# Design review: an antibody Fv against a thiamine-binding domain protein

Target, a thiamine-binding protein domain-containing protein from the TACK group of archaea: MVHAEISIYPMGTQSTSASFYIAKSIEAIRGLEGVRHEITPMGTLLEARTLGEIFEAADMMCEAVHNLGVGRVEVVLKVDSRRDKAQSMDDKMGSVKKHLGQDI

Starting antibody Fv, heavy chain (HC) and light chain (LC): VH: EVQLVESGGGLVQPGGSLRLSCAASGFTDPYTKLHWVRQAPGKGLEWVASIYLVIGSTSYADSVKGRFTISADTSKNTAYLQMNSLRAEDTAVYYCARGENYDDSDGFLLSFMAYWGQGTLVTVSS VL: DIQMTQSPSSLSASVGDRVTITCRASQSIFDYLAWYQQKPGKAPKLLIYSATSLQSGVPSRFSGSRSGTDFTLTISSLQPEDFATYYCQQSFSARRPWTFGQGTKVEIK

In silico complex, binder last:
Amino acid sequence: MVHAEISIYPMGTQSTSASFYIAKSIEAIRGLEGVRHEITPMGTLLEARTLGEIFEAADMMCEAVHNLGVGRVEVVLKVDSRRDKAQSMDDKMGSVKKHLGQDI
Amino acid sequence: EVQLVESGGGLVQPGGSLRLSCAASGFTDPYTKLHWVRQAPGKGLEWVASIYLVIGSTSYADSVKGRFTISADTSKNTAYLQMNSLRAEDTAVYYCARGENYDDSDGFLLSFMAYWGQGTLVTVSS
Amino acid sequence: DIQMTQSPSSLSASVGDRVTITCRASQSIFDYLAWYQQKPGKAPKLLIYSATSLQSGVPSRFSGSRSGTDFTLTISSLQPEDFATYYCQQSFSARRPWTFGQGTKVEIK
Repeated sequence: MVHAEISIYPMGTQSTSASFYIAKSIEAIRGLEGVRHEITPMGTLLEARTLGEIFEAADMMCEAVHNLGVGRVEVVLKVDSRRDKAQSMDDKMGSVKKHLGQDI
Repeated sequence: EVQLVESGGGLVQPGGSLRLSCAASGFTDPYTKLHWVRQAPGKGLEWVASIYLVIGSTSYADSVKGRFTISADTSKNTAYLQMNSLRAEDTAVYYCARGENYDDSDGFLLSFMAYWGQGTLVTVSS
Repeated sequence: DIQMTQSPSSLSASVGDRVTITCRASQSIFDYLAWYQQKPGKAPKLLIYSATSLQSGVPSRFSGSRSGTDFTLTISSLQPEDFATYYCQQSFSARRPWTFGQGTKVEIK
């Protein structure tokens, strides 16, 4: 399973609010096969079975922002590709909570 | 009711061009892809091209890359296949198809061609 | 590219027979497989999606199964209207071409 966190920063817009551009970037991947996403305060979590699907999702999210007339976009993409066991986004959060001494 | 209607097929000489149209109606889910699939006489199905209507991202079969261009006009609910540098092996019935989105057992999105037009014949002959 | 090897290329069977068609993917495609039926002069019709799920309006004599990269379409009791060509199709990756199997022509004796 492959997990990623993507943060997209539109540059040179009139507004300091990114929420409109972020919403449009997420809308762009709703039809993308094999990718799940979750919005967080700092970005968007992605889950897919392959690296290729993660990179396709990132490409589509950036393109959606450019299509809104944004000439420059900064992207931070952190990728965790794991082939030694299956792990979902929920399992990653559950593992952190377990080490913090918290139950579900 | 969902409908897809292809048009623009015909007879063309090798090296020529044609533009196919696919008029869509009755679709309510904007997060689907539109596809062109062709079938040569007496042969199997071959995927040709797809477009994701939300952002206009495209993909092509290797056999048509650089010669065919898929596009869409969402205001007219119509997709197009511009076919250039046509060859005899491009002779086929061209179907327009649209995906429907499904979830797999793990909750990942799947897309399969649930809706098909009746096809339009393209003949490339000298 | 992901190759879909479909077998047999054709078969003949009697009404009431159990018919099995197989499709093998050249790599893992998970459940990203569909089965289509095509009658002469008609567009394909979706039968099975997600390897095993029956599309709405399709008779319950059709079923799909998966074992690893091997996929099977089964017709439990062949009917005269099931004379057609059947195709498998994978949709695993948007970055790679979607591919069909070569087709299986089912002829009724």

The target site combines a helical face, running from Glu27 to Ile29 and from Gly52 to Asn67, with the loop Arg30 to Val35 and strand residues Met1, Arg36, Glu47 and Ala48. Acidic side chains (Glu27, Glu33, Glu56, Asp59, Glu63) sit near basic ones (Arg30, Arg36, Arg49), with greasy patches around Met1 and Met60.

In the starting model, the heavy chain does most of the work. HC Phe108 and HC Leu109 in CDR-H3 cover the strand edge and the loop, CDR-H1 and CDR-H2 face the helices, and the light chain touches Gly34, Arg49, Thr50 and Glu56. Every structure and every outcome described here is computed; nothing has been measured at the bench. Residue numbers simply count along each chain.

## 1. HC Ser57 and HC Phe108

This variant puts threonine in place of HC Ser57 (CDR-H2) and valine in place of HC Phe108 (CDR-H3). The modelled interface deteriorates greatly, and the baseline stays as it was. HC Ser57 has no steady target contact, whereas HC Phe108 packs across target Met1, Gly34, Val35, Arg36, Glu47, Ala48 and Arg49. The variant has no reliably modelled pose, so its new contacts cannot be read. The likelier culprit is valine, which is too small to cover what the phenylalanine ring covers, though the two mutations were not separated.

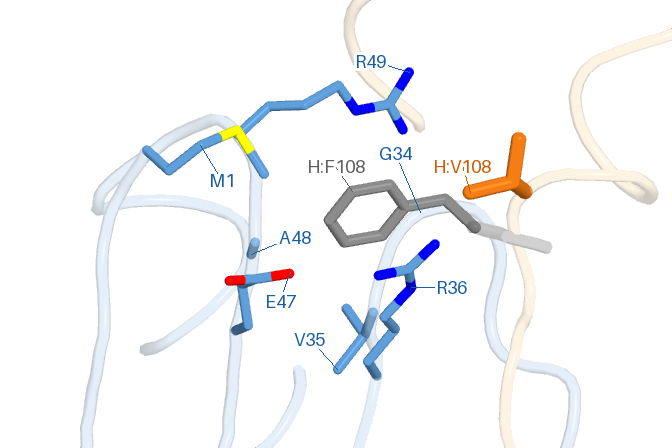
Valine in place of HC Phe108, with target residues Met1, Gly34, Val35, Arg36, Glu47, Ala48 and Arg49; the old side chain is gray, the new one orange and the target blue. Here and below, any dashes link polar atoms that lie close in one sampled model; the discussion ignores those that don't recur across predictions.

## 2. HC Tyr52, HC Leu109 and HC Ser111

Here proline replaces HC Tyr52 in CDR-H2, while valine replaces HC Leu109 and histidine replaces HC Ser111 in CDR-H3. The combination is predicted to be severely damaging and is not carried forward. In the baseline, the HC Tyr52 side chain hydrogen-bonds to the backbone of target Ala28 and Gly31 and packs on Met60. HC Leu109 packs on target Gly31, Leu32 and Glu33 and pairs backbone to backbone with Gly34; HC Ser111 packs on Glu33. The model cannot place the replacements with confidence. Proline has no hydroxyl or ring to stand in for tyrosine, which may explain part of the loss.

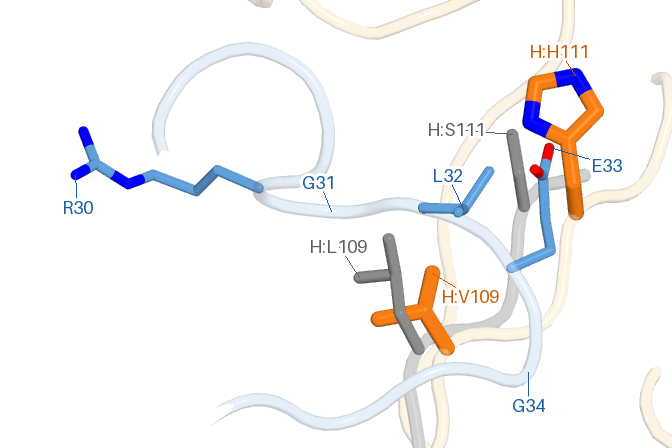
Valine in place of HC Leu109 and histidine in place of HC Ser111, with target residues Arg30, Gly31, Leu32, Glu33 and Gly34.

## 3. HC Asp104, HC Leu109 and HC Ser111

Three CDR-H3 mutations come together: arginine in place of HC Asp104, arginine in place of HC Leu109 and threonine in place of HC Ser111. Predicted affinity is far lower, so the baseline is unchanged. It holds a salt bridge from HC Asp104 to target Arg49, greasy packing from HC Leu109 on the Gly31 to Glu33 loop, and a small contact from HC Ser111 to Glu33. None of the new side chains settles into a dependable position. Arginine at 104 would set positive charge against positive charge at Arg49, a plausible contributor, but the shares of the three cannot be told apart.

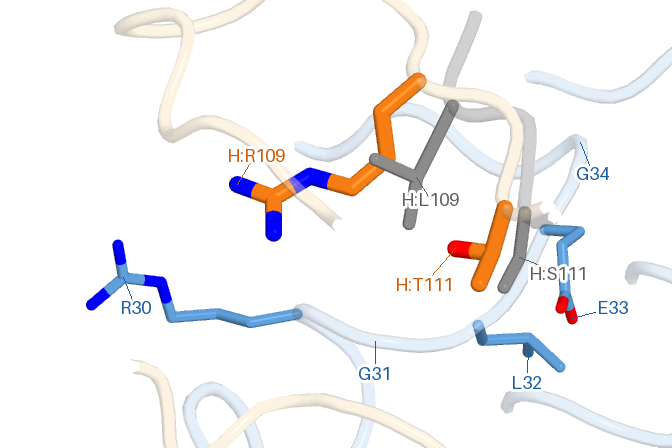
Arginine in place of HC Leu109 and threonine in place of HC Ser111, laid onto the earlier design's pose, with target residues Arg30, Gly31, Leu32, Glu33 and Gly34.

## 4. HC Gly107 and HC Leu109

This variant carries leucine in place of HC Gly107 and phenylalanine in place of HC Leu109, both in CDR-H3. It is predicted to destabilize the complex strongly, and neither mutation is kept. HC Gly107 makes only marginal contact with target Arg36, while HC Leu109 packs on Gly31, Leu32 and Glu33 and shares a backbone hydrogen bond with Gly34. No credible arrangement emerges for the new pair. Both mutations add bulk, and the loop may lack room for it; which one does more harm is unknown.

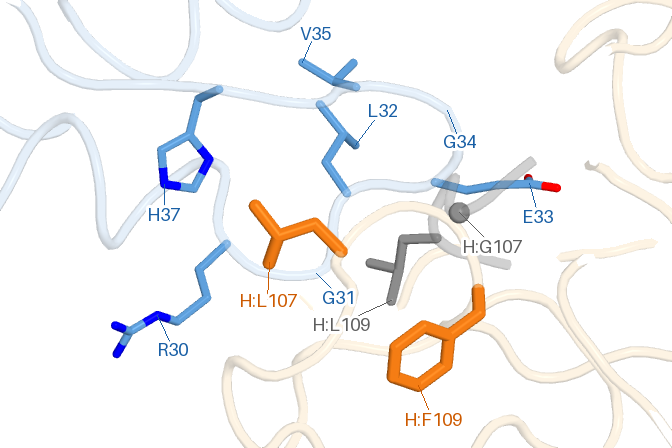
Phenylalanine in place of HC Leu109 and leucine in place of HC Gly107, with target residues Arg30, Gly31, Leu32, Glu33, Gly34, Val35 and His37.

## 5. HC Tyr31, HC Asp104 and HC Ser111

Valine replaces HC Tyr31 in CDR-H1, glutamate replaces HC Asp104 and asparagine replaces HC Ser111, the last two in CDR-H3. The modelled interface again worsens by a wide margin, leaving the baseline in place. There, HC Tyr31 hydrogen-bonds to target Glu27 and packs on Glu27 and Arg30, HC Asp104 bridges to Arg49, and HC Ser111 packs on Glu33. The new contacts are too uncertain to describe. Valine cannot form the side-chain hydrogen bond of tyrosine, and glutamate keeps the charge but is longer; either could matter, and the variant does not say which.

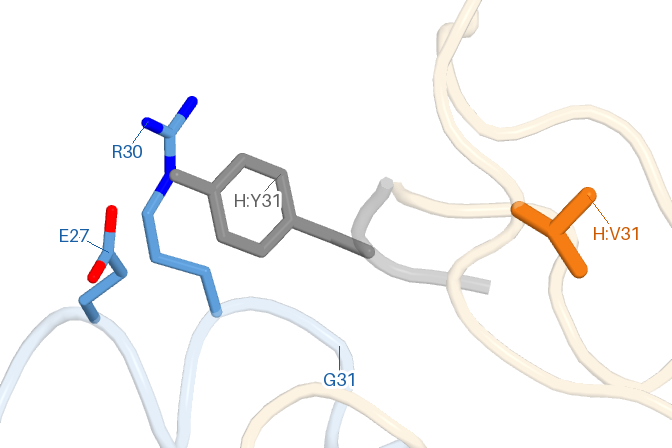
Valine in place of HC Tyr31, laid onto the earlier design's pose, with target residues Glu27, Arg30 and Gly31.

## 6. HC Ile55 and LC Phe30

Valine takes the place of HC Ile55 in CDR-H2, and methionine that of LC Phe30 in CDR-L1. The pair is predicted to be damaging, though less drastically than the variants above, and the baseline stands. HC Ile55 packs on target Ala28, Met60 and Ala64, and its backbone hydrogen-bonds to Asn67; LC Phe30 packs on Arg49. Neither new side chain has a trustworthy placement. Valine is smaller than isoleucine and methionine lacks an aromatic ring, so weaker packing at either position is a reasonable suspicion.

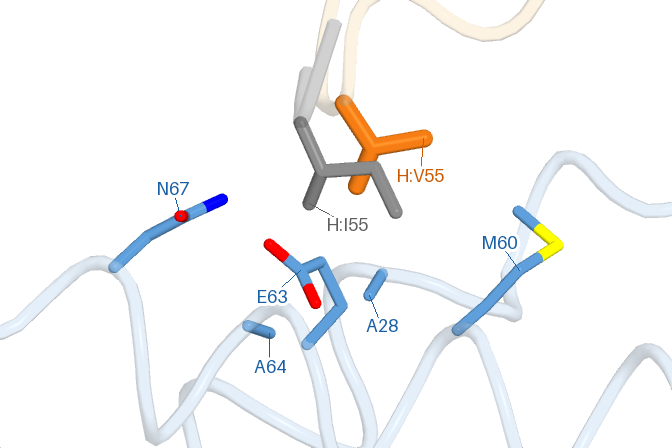
Valine in place of HC Ile55, with target residues Ala28, Met60, Glu63, Ala64 and Asn67.

## 7. HC Tyr31, HC Ser57 and LC Phe30

This variant places histidine at HC Tyr31, arginine at HC Ser57 and tyrosine at LC Phe30. It is predicted to stabilize the complex by a large margin and becomes the new baseline. HC His31 keeps the packing on target Glu27 and Arg30 but loses the hydrogen bond to Glu27, and LC Tyr30 still packs on Arg49. The clear gain is at 57, where serine had no steady contact: HC Arg57 forms salt bridges with Glu56, Asp59 and Glu63 and packs on Met60. A positive charge among three acids probably drives much of the improvement, although the mutations arrived together.

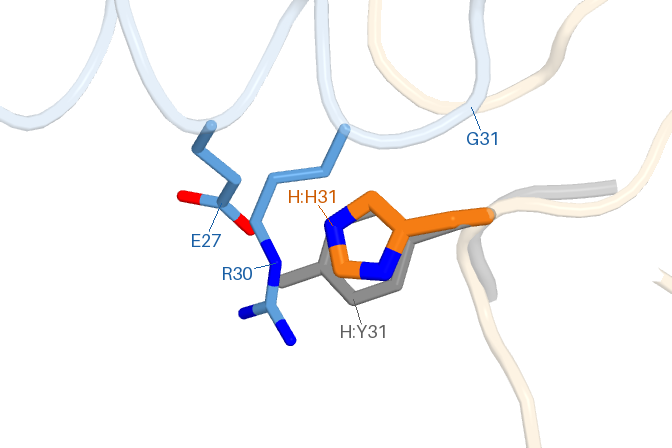
Histidine in place of HC Tyr31, with target residues Glu27, Arg30 and Gly31.

## 8. HC Arg57 and HC Ser111

Tyrosine is tried in place of HC Arg57, along with glycine in place of HC Ser111. Predicted affinity drops sharply, so both baseline residues remain. HC Arg57 was bridging target Glu56, Asp59 and Glu63, and HC Ser111 was packing on Glu33. The replacements have no confident position. Tyrosine carries no positive charge to answer the acids, and glycine has no side chain to offer Glu33; the first loss looks larger, but that is inference.

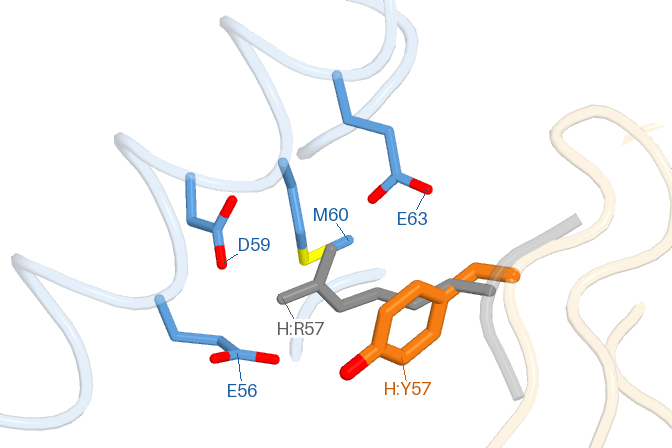
Tyrosine in place of HC Arg57, laid onto the earlier design's pose, with target residues Glu56, Asp59, Met60 and Glu63.

## 9. HC Tyr52 and HC Arg57

Two CDR-H2 mutations are paired: isoleucine in place of HC Tyr52 and tyrosine in place of HC Arg57. The variant is predicted to be highly damaging, and the baseline holds. It would give up the HC Tyr52 side-chain hydrogen bonds to the backbone of target Ala28 and Gly31 as well as the HC Arg57 salt bridges to the helix acids. The modelled pose is too unsure to show what replaces them. Isoleucine cannot hydrogen-bond through its side chain and tyrosine is uncharged, so both changes plausibly contribute.

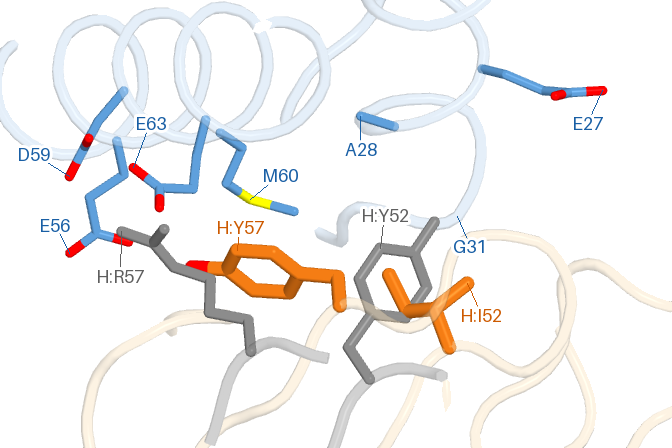
Isoleucine in place of HC Tyr52 and tyrosine in place of HC Arg57, with target residues Glu27, Ala28, Gly31, Glu56, Asp59, Met60 and Glu63.

## 10. HC Ile55 and HC Gly99

Leucine replaces HC Ile55 in CDR-H2 and asparagine replaces HC Gly99 in CDR-H3. The modelled interface deteriorates clearly, and neither mutation is carried forward. This time the contacts are readable. HC Leu55 packs on target Ala28 and Met60, but the packing on Ala64 and the backbone hydrogen bond to Asn67 disappear. HC Asn99 only grazes Glu33, while HC Ser111 gains a hydrogen bond to that same residue. The losses around position 55 probably outweigh the gain, suggesting that leucine's different shape fits less well.

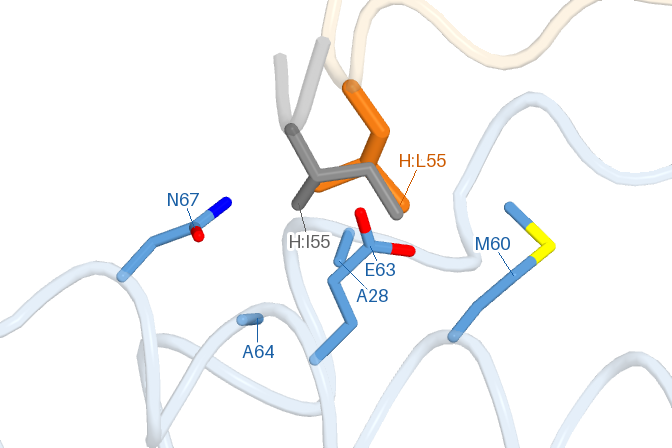
Leucine in place of HC Ile55, with target residues Ala28, Met60, Glu63, Ala64 and Asn67.

## 11. HC Arg57 and HC Phe108

The mutations are phenylalanine in place of HC Arg57 and aspartate in place of HC Phe108. Together they are predicted to destabilize the complex severely, and the baseline is retained. One removes the positive charge facing target Glu56, Asp59 and Glu63; the other removes the ring that spans Met1, Gly34, Val35, Arg36, Glu47, Ala48 and Arg49. No new contacts can be assigned with confidence. A small charged aspartate is a poor substitute for a large greasy ring, and either change could plausibly be costly.

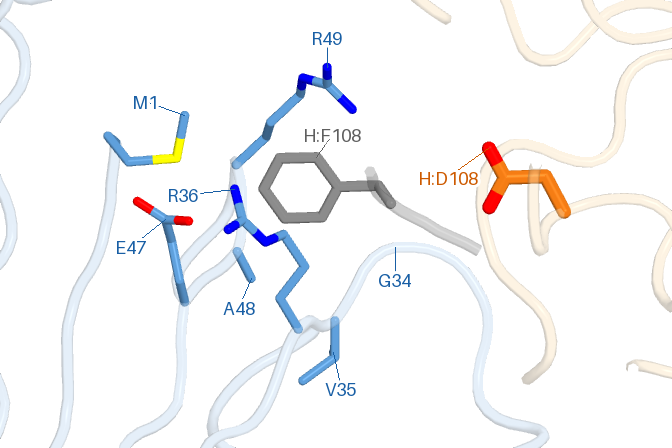
Aspartate in place of HC Phe108, laid onto the earlier design's pose, with target residues Met1, Gly34, Val35, Arg36, Glu47, Ala48 and Arg49.

## 12. HC Lys33 and HC Gly99

Arginine goes in for HC Lys33 in CDR-H1, and asparagine for HC Gly99 in CDR-H3. The pair is predicted to be advantageous, a clear gain, and becomes the baseline. HC Lys33 already had a salt bridge with target Glu33; HC Arg33 keeps it and adds packing on the same residue. HC Asn99 makes only a slight contact with Glu33, and HC Ser111 gains a hydrogen bond to it. Arginine's larger charged group may engage the glutamate more fully, but the asparagine could also help.

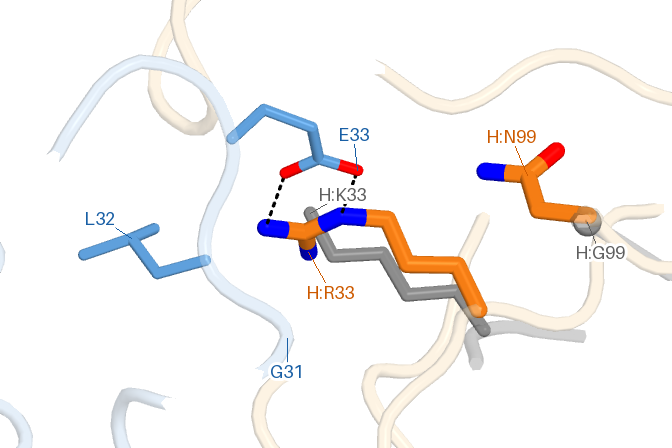
Arginine in place of HC Lys33 and asparagine in place of HC Gly99, with target residues Gly31, Leu32 and Glu33.

## 13. HC Phe108 and HC Leu109

Leucine replaces HC Phe108 and phenylalanine replaces HC Leu109, in effect swapping the two neighbors in CDR-H3. Predicted affinity is much lower, and the baseline keeps its original order. HC Phe108 covers the target surface from Met1 to Arg49, while HC Leu109 packs on Gly31, Leu32 and Glu33 beside its backbone bond to Gly34. The swapped side chains find no reliable place. Greasiness is roughly conserved, so size and shape at each position probably matter.

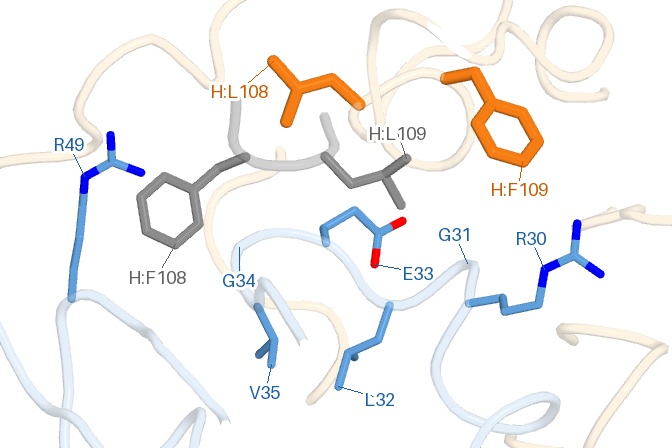
Leucine in place of HC Phe108 and phenylalanine in place of HC Leu109, laid onto the earlier design's pose, with target residues Arg30, Gly31, Leu32, Glu33, Gly34, Val35 and Arg49.

## 14. HC Val54 and LC Tyr32

Isoleucine stands in for HC Val54 in CDR-H2 and valine for LC Tyr32 in CDR-L1. The variant is predicted to be tolerated, with essentially no change, and the baseline is kept. HC Ile54 repeats valine's marginal contact with target Glu27 and Ala28. LC Tyr32 had packed on Gly34 and hydrogen-bonded to its backbone and to Arg49; LC Val32 only grazes Arg49, and HC Leu109 also loses its packing on Leu32. The contacts do not explain why such losses cost so little.

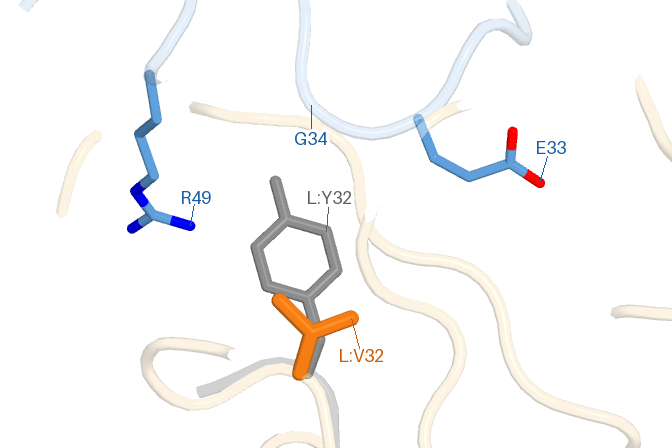
Valine in place of LC Tyr32, with target residues Glu33, Gly34 and Arg49.

## 15. HC Pro30 and HC Val54

Isoleucine takes the place of HC Pro30 in CDR-H1, and alanine that of HC Val54 in CDR-H2. The modelled interface improves clearly, and the variant becomes the baseline. Neither new side chain has a steady target contact; alanine even gives up valine's faint touch on Glu27 and Ala28. The gains lie next door, where HC Asp29 forms a salt bridge with target Arg30 and HC His31 hydrogen-bonds to the backbone of Glu27. Replacing proline may let CDR-H1 adjust, but this is an indirect reading.

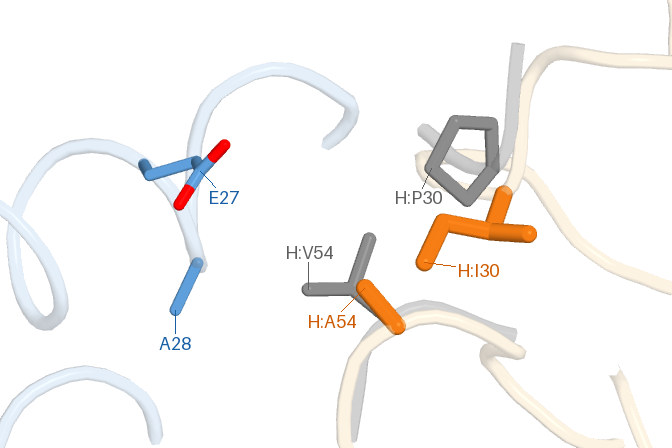
Alanine in place of HC Val54 and isoleucine in place of HC Pro30, with target residues Glu27 and Ala28.

## The best design

The variant from the last trial is the best overall, and its predicted affinity is far higher than that of the starting design: VH: EVQLVESGGGLVQPGGSLRLSCAASGFTDIHTRLHWVRQAPGKGLEWVASIYLAIGRTSYADSVKGRFTISADTSKNTAYLQMNSLRAEDTAVYYCARNENYDDSDGFLLSFMAYWGQGTLVTVSS VL: DIQMTQSPSSLSASVGDRVTITCRASQSIYDYLAWYQQKPGKAPKLLIYSATSLQSGVPSRFSGSRSGTDFTLTISSLQPEDFATYYCQQSFSARRPWTFGQGTKVEIK

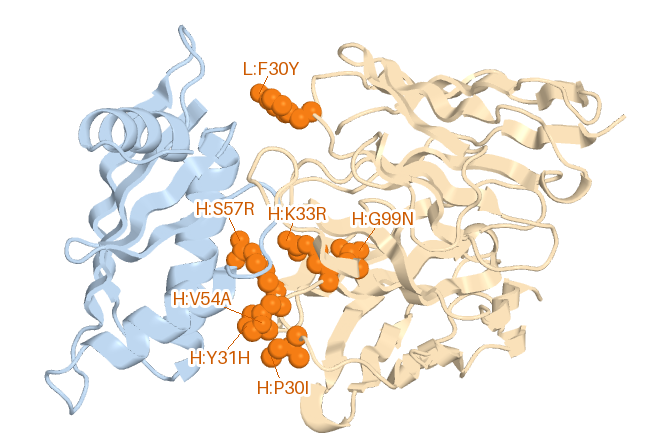
The whole complex, with the target pale blue, the binder pale orange, and the side chains that differ from the start shown as orange spheres.

## What this target wants from a binder

The predictions favor a large aromatic at HC 108, over the patch from Met1 to Arg49: valine, leucine and aspartate all appear in strongly worse variants. They favor leucine at HC 109, against the Gly31 to Glu33 loop, since valine, arginine and phenylalanine fare badly there, though always in company.

On the helices, the acids Glu56, Asp59 and Glu63 call for a positive charge, supplied by HC Arg57; both variants with tyrosine there and the one with phenylalanine are much worse, each with a second mutation. HC Tyr52 is best kept for its side-chain hydrogen bonds to the backbone of Ala28 and Gly31, and HC Ile55 for its fit near Met60, as valine and leucine both accompany a loss. Glu33 suits arginine at HC 33, with a small serine at HC 111; the benefit of asparagine at HC 99 is unsettled, since it appears in one better and one worse variant.

Arg49 favors acidic and aromatic partners: HC Asp106, never varied, and a ring at LC 30. HC Asp104 is safer left alone, although its bridge to Arg49 is absent from the best model. LC 32 and HC 54 look more forgiving. What to avoid is trimming or swapping the greasy CDR-H3 pair, adding bulk at HC Gly107, and leaving the helix acids without a positive partner. Most mutations were tested in combination, so single changes at these positions would be the most informative next step.